The target is DNA polymerase III subunit psi from Bacteroidota.

Target sequence: METALFESIFSEQLYTVNTAPTIVITQPWEKIEIEERTLLSKILSALRLSLETVSIKYQPSLDLSHWAQKPKHLIYFGEPVKGLPQYEVVEANGVSIVISESLKDLLPNDATRKKLWLALKKQFSV

Starting nanobody, numbered sequentially along the chain: DVQLQASGGGSVQAGGSLRLSCVASQNFPSNDLMGWYRQVPGSQRERVALIQGRKTIYAGSVEGRFTISRDNAKNSIYLQMNNLKPEDSAVYYCRAYGIFDYWGQGTQVTVSS

Predicted starting complex, target first:
């Protein structure tokens, strides 16, 4: 049984490796329309994820300073973040981050959806 | 890729009915969001009806008159349009939702007073 090895090798890696990717939205989930939810669900499915396998956090801005546990992968949907590029993989404090405009703003814009998808493919190595 | 083909448009007098069909070239899961939009020249496409599984959503202007439905055996969605009004005249498009948009080619509906 690998319990002792598991605790010595995987106590931190298991928690971080098994930590669900985190989706930050800047409006409460209840206000996210069906078309927006569908877009997010399709994106996640293409990454071999689902709404059930990710952590969804509502915050008005991208601020991880008070998080007790940091995800390995974070996708942010919202207003531009000062000093950080959109639609590129950003590595910060052990967190891989992709910044996107809101789901609402992505719906009518195929060009930005393509940029997001390319960044996410890189982020998740797919 | 999903290929969509809309049909069933035509001309009717006000108060009449039409049934639009949209056939997908590939199977799509019953839980996929699909819908109907319409567009008059010079305007943006407007959402008419959505369906996902058994859930339906309608624009206020058509609620009670139009019914969207799905036949998974035929890979099709339908729009039953009753009590048609001249303001319903438009090109009607079906849509399937993905990361990128899938649109059918439109079918013209013309309602004469």
């Amino acid at each position: 049984m690998e319990t002792a090895l598991f605790e010595s090798i995987f106590s931190e890696q298991l928690y971080t490796v098994n930590t669900a990717p985190t989706i930050v939205i800047t409006q409460p989930w209840e206000k996210i329309e069906i078309e927006e939810r569908t877009l997010l669900s399709k994106i996640l499915s293409a990454l071999r994820l689902s709404l059930e396998t990710v952590s969804i956090k509502y915050q008005p801005s991208l601020d991880l300073s008070h998080w007790a546990q940091k995800p390995k992968h974070l996708i942010y949907f919202g207003e531009p973040v000062k000093g950080l590029p959109q639609y590129e993989v950003v590595e910060a404090n052990g967190v891989s981050i992709v910044i996107s405009e809101s789901l609402k703003d992505l719906l009518p814009n195929d060009a930005t959806r393509k940029k997001l998808w390319l960044a996410l493919k890189k982020q998740f190595s797919v | 890729d999903v290929q969509l083909q809309a049909s069933g448009g035509g001309s009717v007098q006000a108060g009449g009915s039409l049934r639009l069909s949209c056939v997908a070239s590939q199977n799509f899961p019953s839980n996929d969001l699909m819908g109907w939009y319409r567009q008059v020249p010079g305007s943006q496409r407007e959402r008419v009806a959505l369906i996902q599984g058994r859930k339906t959503i309608y624009a206020g202007s058509v609620e009670g008159r139009f019914t969207i439905s799905r036949d998974n055996a035929k890979n099709s969605i339908y729009l039953q349009m009753n009590n048609l009004k001249p303001e319903d005249s438009a090109v009607y498009y079906c849509r399937a939702y993905g990361i990128f948009d899938y649109w059918g080619q439109g079918t013209q509906v013309t309602v004469s007073s």

All structures and outcomes here are computed rather than measured, with effects on binding inferred from models of the complex.

## Step 1: CDR1 and CDR3

Together, L33H, R95T and D101N are predicted to weaken binding greatly. In the starting binder, L33 rests against target I34, E35 and T38, while R95 and D101 form salt bridges with target E35 and R113, respectively. The variant cannot be placed reliably, plausibly because it makes a hydrophobic contact polar and removes both charges.

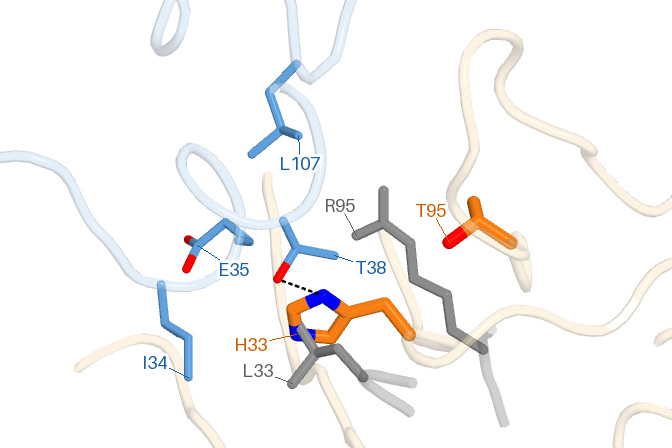
L33H and R95T near target I34, E35, T38 and L107, with old side chains gray, new ones orange and target residues blue. These views use one predicted model apiece and draw its polar contacts as dashes; only those that persist from model to model count as bonds in the text.

## Step 2: Positions 33 and 100

L33R with F100H ranks far below the starting design. Arginine brings a long, charged side chain to leucine's place beside target I34, and histidine replaces a CDR3 phenyl ring lying against target R113 and K114. Lost nonpolar contact could matter at either site, but the modelled complex is too uncertain to tell.

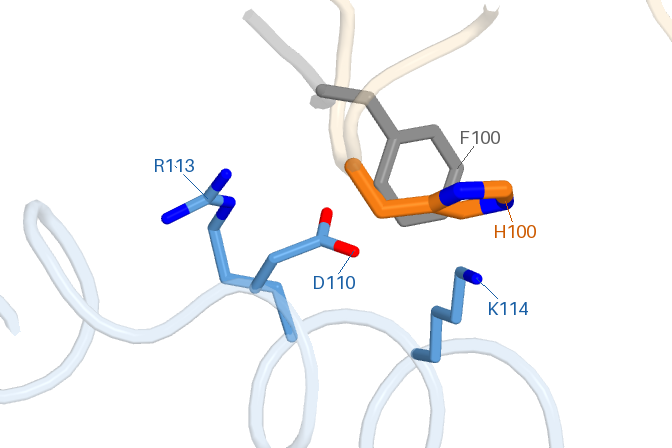
F100H beside target D110, R113 and K114.

## Step 3: Positions 95 and 100

The pair R95H and F100W is predicted to be strongly deleterious. Histidine is shorter than arginine and mostly uncharged, so it probably cannot keep the salt bridge to target E35. Tryptophan also needs more room beside target R113 and K114. No dependable binding mode emerges.

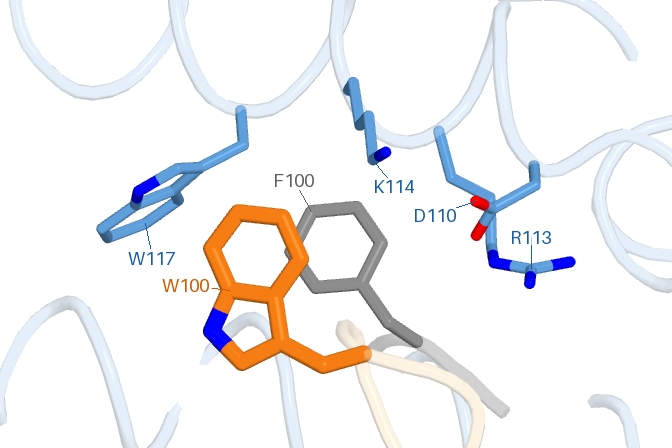
F100W with target D110, R113, K114 and W117.

## Step 4: CDR2 and CDR3

Combining I57N and F100N underperforms badly in silico. Binder I57 covers target I34, and binder F100 meets target R113 and K114. Small, polar asparagines would be poor substitutes for these hydrophobic surfaces, although their own contacts remain unresolved.

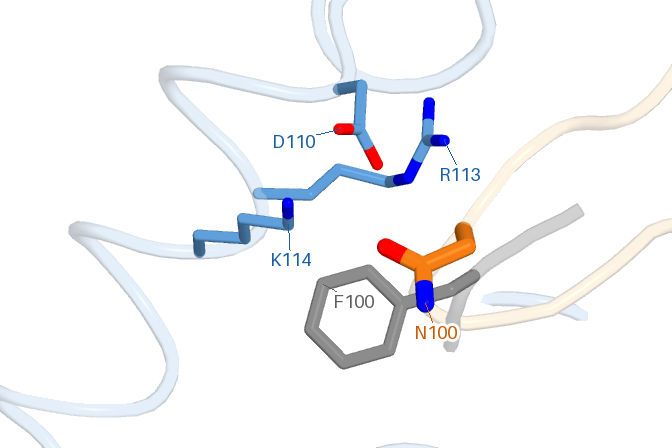
F100N near target D110, R113 and K114.

## Step 5: Positions 32 and 97

With D32P and Y97F, the nanobody is predicted to bind far worse, leaving the starting design as the incumbent. Proline removes the CDR1 charge paired with target K42 and constrains the backbone. Phenylalanine lacks the hydroxyl with which binder Y97 presumably makes its hydrogen bond to target E35. Without a trustworthy model of the variant, neither change can be singled out.

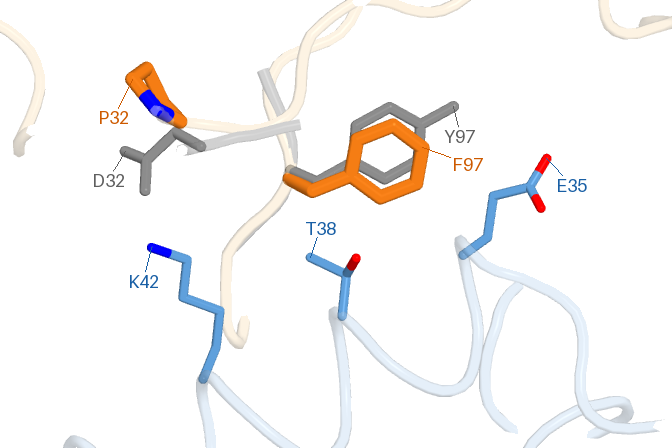
Y97F and D32P with target E35, T38 and K42.

## Step 6: Positions 31 and 97

N31D plus Y97V is predicted to strengthen binding greatly, and this variant becomes the incumbent. Binder N31 has no stable partner, whereas D31 forms a salt bridge with target K42. In CDR3, valine gives up tyrosine's hydrogen bond but fits against E35 and T38 on the target helix.

Elsewhere, binder R47 gains a salt bridge to target E33, binder Q52 a hydrogen bond to target T38, and binder D101 contact with target L107 while escaping the like charge of target D110. Binder I99 and F100 lose contact with target W117 and K114, respectively. The smaller residue at 97 may let the nanobody settle differently.

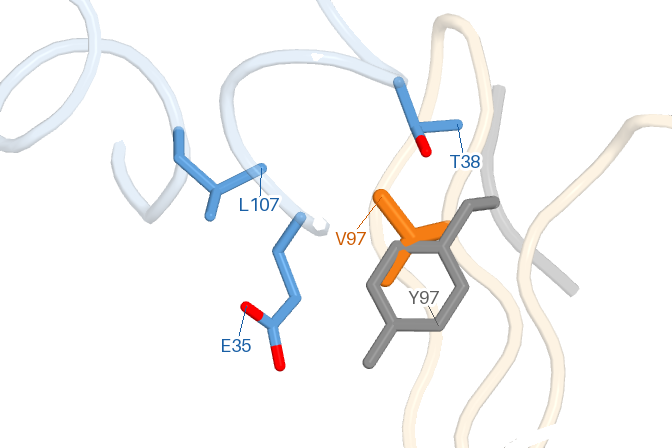
Y97V among target E35, T38 and L107.

## Step 7: Within CDR1

F28I with the reversion D31N is predicted to be neutral, so the incumbent stays. Neither residue at binder position 28 engages the target steadily, and N31 replaces the salt bridge to target K42 with a hydrogen bond. The charge at 31 thus appears dispensable, which points to Y97V as the main source of the previous gain.

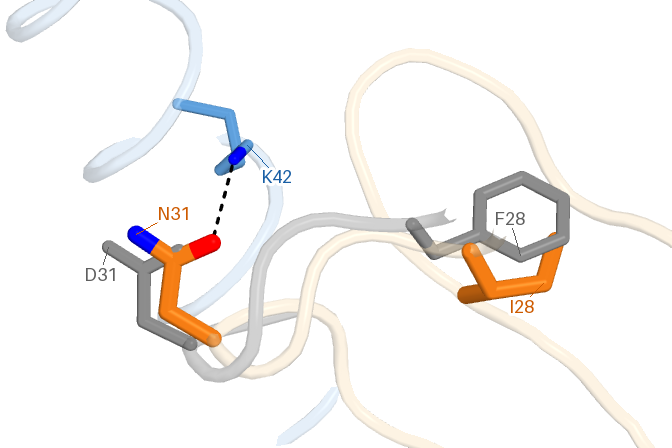
D31N and F28I with target K42.

## Step 8: Along CDR3

R95V, I99L and D101S together rank far lower than the incumbent. Before the changes, binder R95 only grazes target E35 and L107, and binder D101 leans on target L107. Binder I99 contacts target K42 and makes a backbone hydrogen bond to target R113. Shortening 95 and 101 and removing their charges may unsettle the loop, though the variant has no reliable placement.

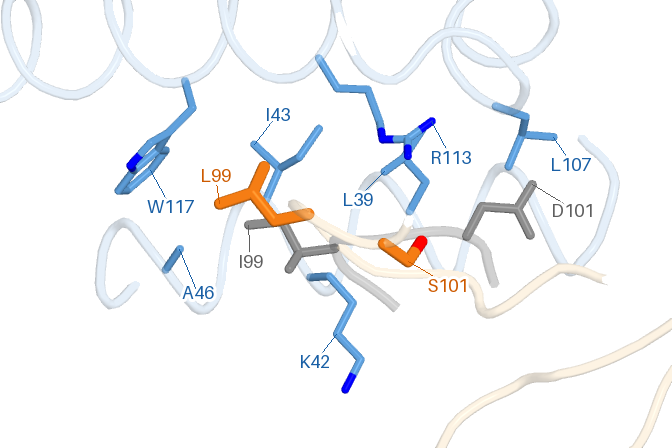
I99L and D101S near target K42, I43, L107 and R113.

## Step 9: Positions 98 and 100

G98I and F100Y are jointly predicted to be highly deleterious. Binder G98 skims target T38, L39 and K42, while binder F100 now only brushes target R113. The new contacts are uncertain, but a branched side chain may not fit where glycine passes the helix.

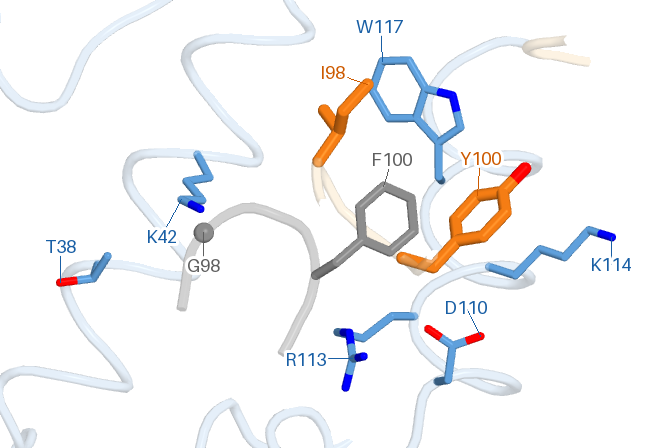
F100Y and G98I with target T38, K42, R113 and K114.

## Step 10: Positions 99 and 101

The variant carrying I99L and D101M underperforms the incumbent in silico. Methionine extends the contact at 101 from target L107 to L39 and R113 as well. Binder L99 stays against target K42, but the backbone hydrogen bond to target R113 disappears. The broader packing apparently fails to repay the loss of that bond or of aspartate's charge.

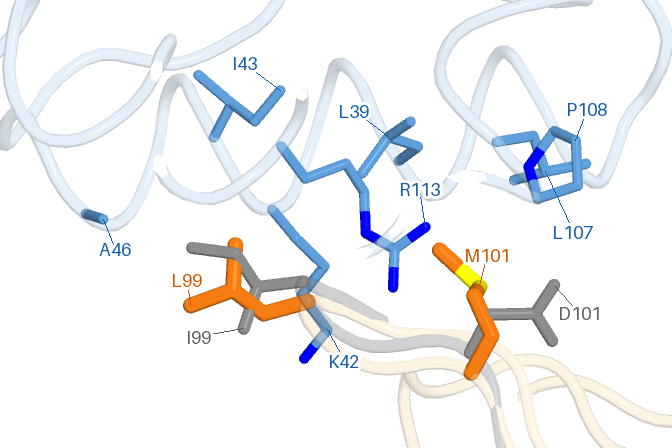
I99L and D101M among target L39, K42, L107 and R113.

## Step 11: Across the CDRs

Predicted binding weakens sharply with D32E, L50Q and D101W. Glutamate lengthens the acid paired with target K42, glutamine makes a marginal contact with target I34 and E35 polar, and tryptophan adds considerable bulk beside target L107. Crowding is one possible cause, but the prediction settles on no clear arrangement.

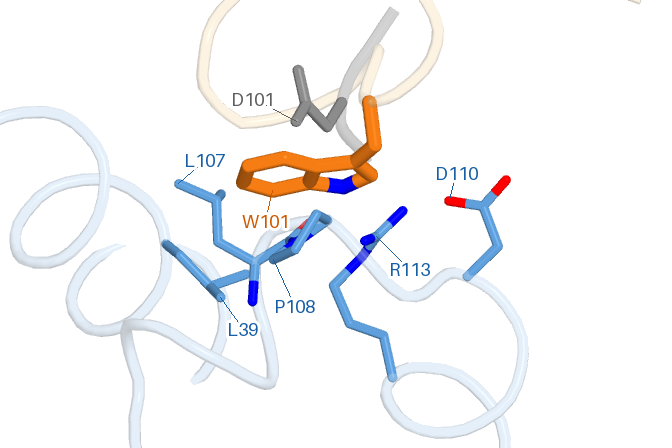
D101W, laid onto the earlier design's pose, near target L39, L107, P108 and R113.

## Step 12: Positions 97 and 98

V97L with G98A ranks much lower. Leucine keeps valine's contacts with target E35 and T38 and also reaches target L107, which binder D101 no longer rests against. Alanine makes only glancing contact with target L39 and K42. Even modest extra volume here may shift CDR3 out of its close fit.

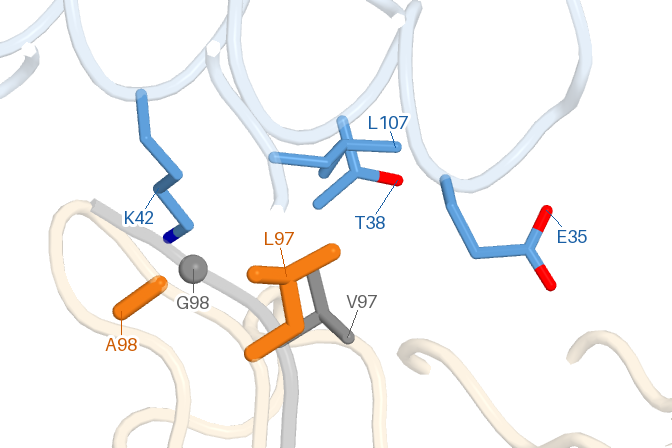
V97L and G98A beside target E35, T38, K42 and L107.

## Step 13: Positions 97 and 101

A design with V97W and D101S is predicted to bind much worse. A large indole replaces the compact valine against target E35 and T38, and serine shortens the side chain that meets target L107. The complex is poorly defined, but the result is consistent with limited room at binder position 97.

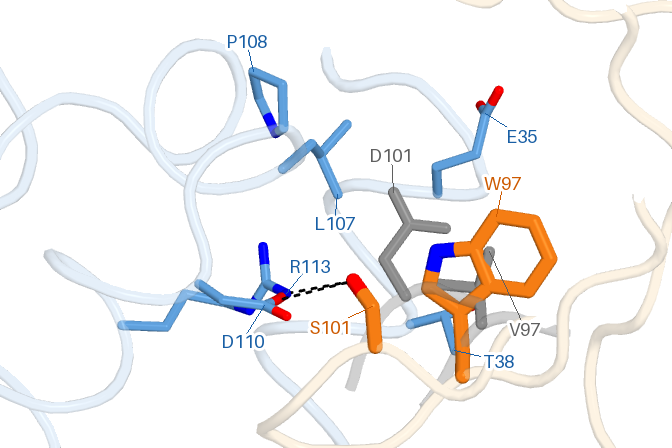
V97W and D101S with target E35, T38, L107 and R113.

## Step 14: Position 99

I99L alone is predicted to be beneficial and is carried forward. Leucine retains both the contact with target K42 and the backbone hydrogen bond to target R113, and adds packing against target I43. Branching farther from the backbone probably helps it reach this hydrophobic residue. The losses in steps 8 and 10 therefore seem to stem from the accompanying changes, alone or in combination with leucine.

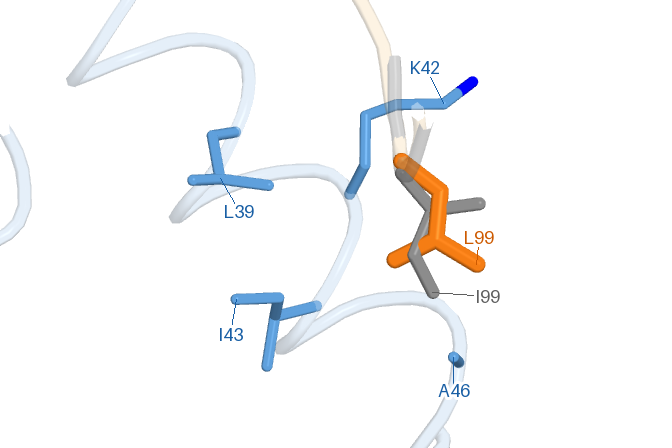
I99L beside target L39, K42, I43 and A46.

## Step 15: CDR1 and CDR2

P29S, R54G and I57Y together outperform the incumbent in silico, and all three are kept. Tyrosine turns what has become a faint contact with target I34 into firm packing, plausibly through its broad ring. Binder position 29 still only grazes target K42, and 54 has no lasting contact before or after. Tyrosine offers the most visible explanation, but its contribution is not isolated.

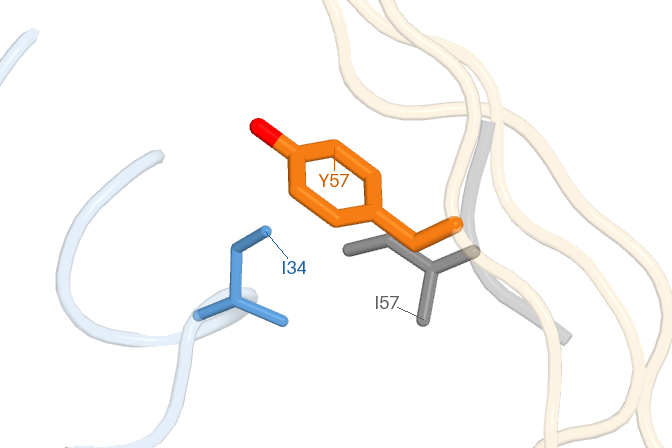
I57Y next to target I34.

## Step 16: Positions 98 and 101

Introducing G98Y and D101P is predicted to be severely deleterious. Tyrosine puts a ring where glycine lies close to target T38, L39 and K42, and proline restricts the backbone where aspartate meets target L107. Either could distort CDR3, and no credible docked structure is available to distinguish them.

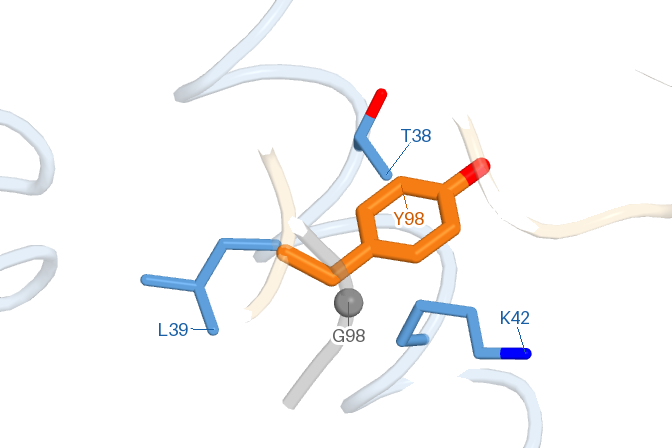
G98Y, laid onto the earlier design's pose, with target T38, L39 and K42.

## Step 17: Positions 29, 33 and 57

The combination of S29L, L33I and Y57V ranks far lower. Leucine replaces a small polar residue near target K42, isoleucine reshapes the contact with target I34, E35 and T38, and valine removes the ring from target I34. The variant's placement is uncertain, but hydrophobicity without the matching shape seems insufficient.

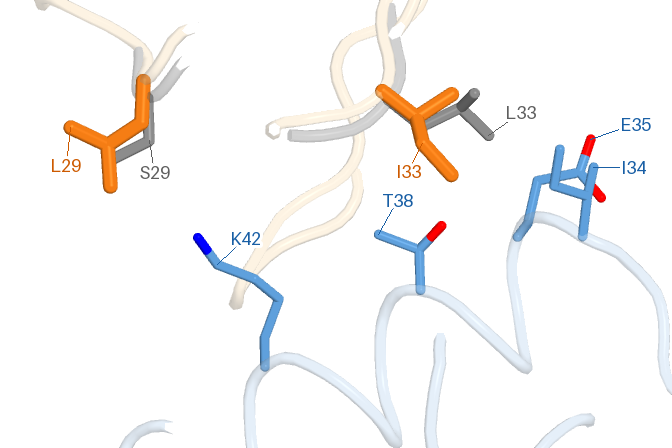
L33I and S29L near target I34, E35, T38 and K42.

## Step 18: Position 101

On its own, D101T is predicted to weaken binding greatly. Aspartate sits against target L107, whereas threonine only brushes target L107, D110 and R113. A new hydrogen bond from binder S29 to target K42 does not compensate. Aspartate's shape, or its charge near target R113, may help seat the loop, which could also contribute to the earlier losses involving this position.

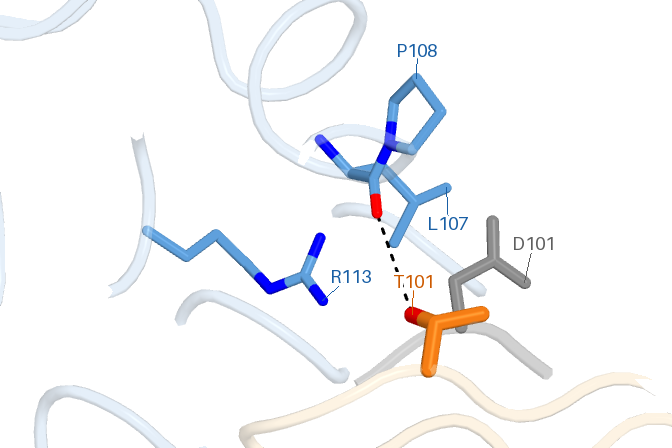
D101T beside target L107, P108 and R113.

## What the predictions favor

The best design comes from step 15. It carries P29S, N31D, R54G, I57Y, Y97V and I99L, ranks far higher than the start and has a confidently predicted interface.

Final sequence: DVQLQASGGGSVQAGGSLRLSCVASQNFSSDDLMGWYRQVPGSQRERVALIQGGKTYYAGSVEGRFTISRDNAKNSIYLQMNNLKPEDSAVYYCRAVGLFDYWGQGTQVTVSS

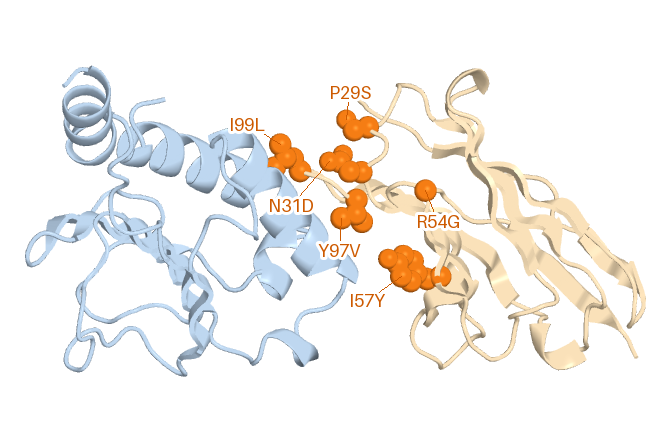
The whole final complex, with the target pale blue, the binder pale orange and side chains that differ from the start as orange spheres.

The predictions favor complementary polar groups along the target's E33 to K42 stretch. Binder R47 pairs with target E33 and E35, binder R95 and Y37 also engage E35, and binder Q52 hydrogen-bonds to target T38. Binder D31 and D32 meet target K42, though asparagine appears adequate at 31.

Packing calls for particular shapes in the binder: leucine at 33 and probably tyrosine at 57 over target I34, compact valine at 97 against target E35 and T38, and leucine at 99 reaching target K42 and I43. Aspartate is preferred at 101, beside target L107, and every variant replacing it ranks lower. The predictions also argue against enlarging binder V97 or G98 and against replacing binder L33, R95 or F100, although that evidence comes from combined changes.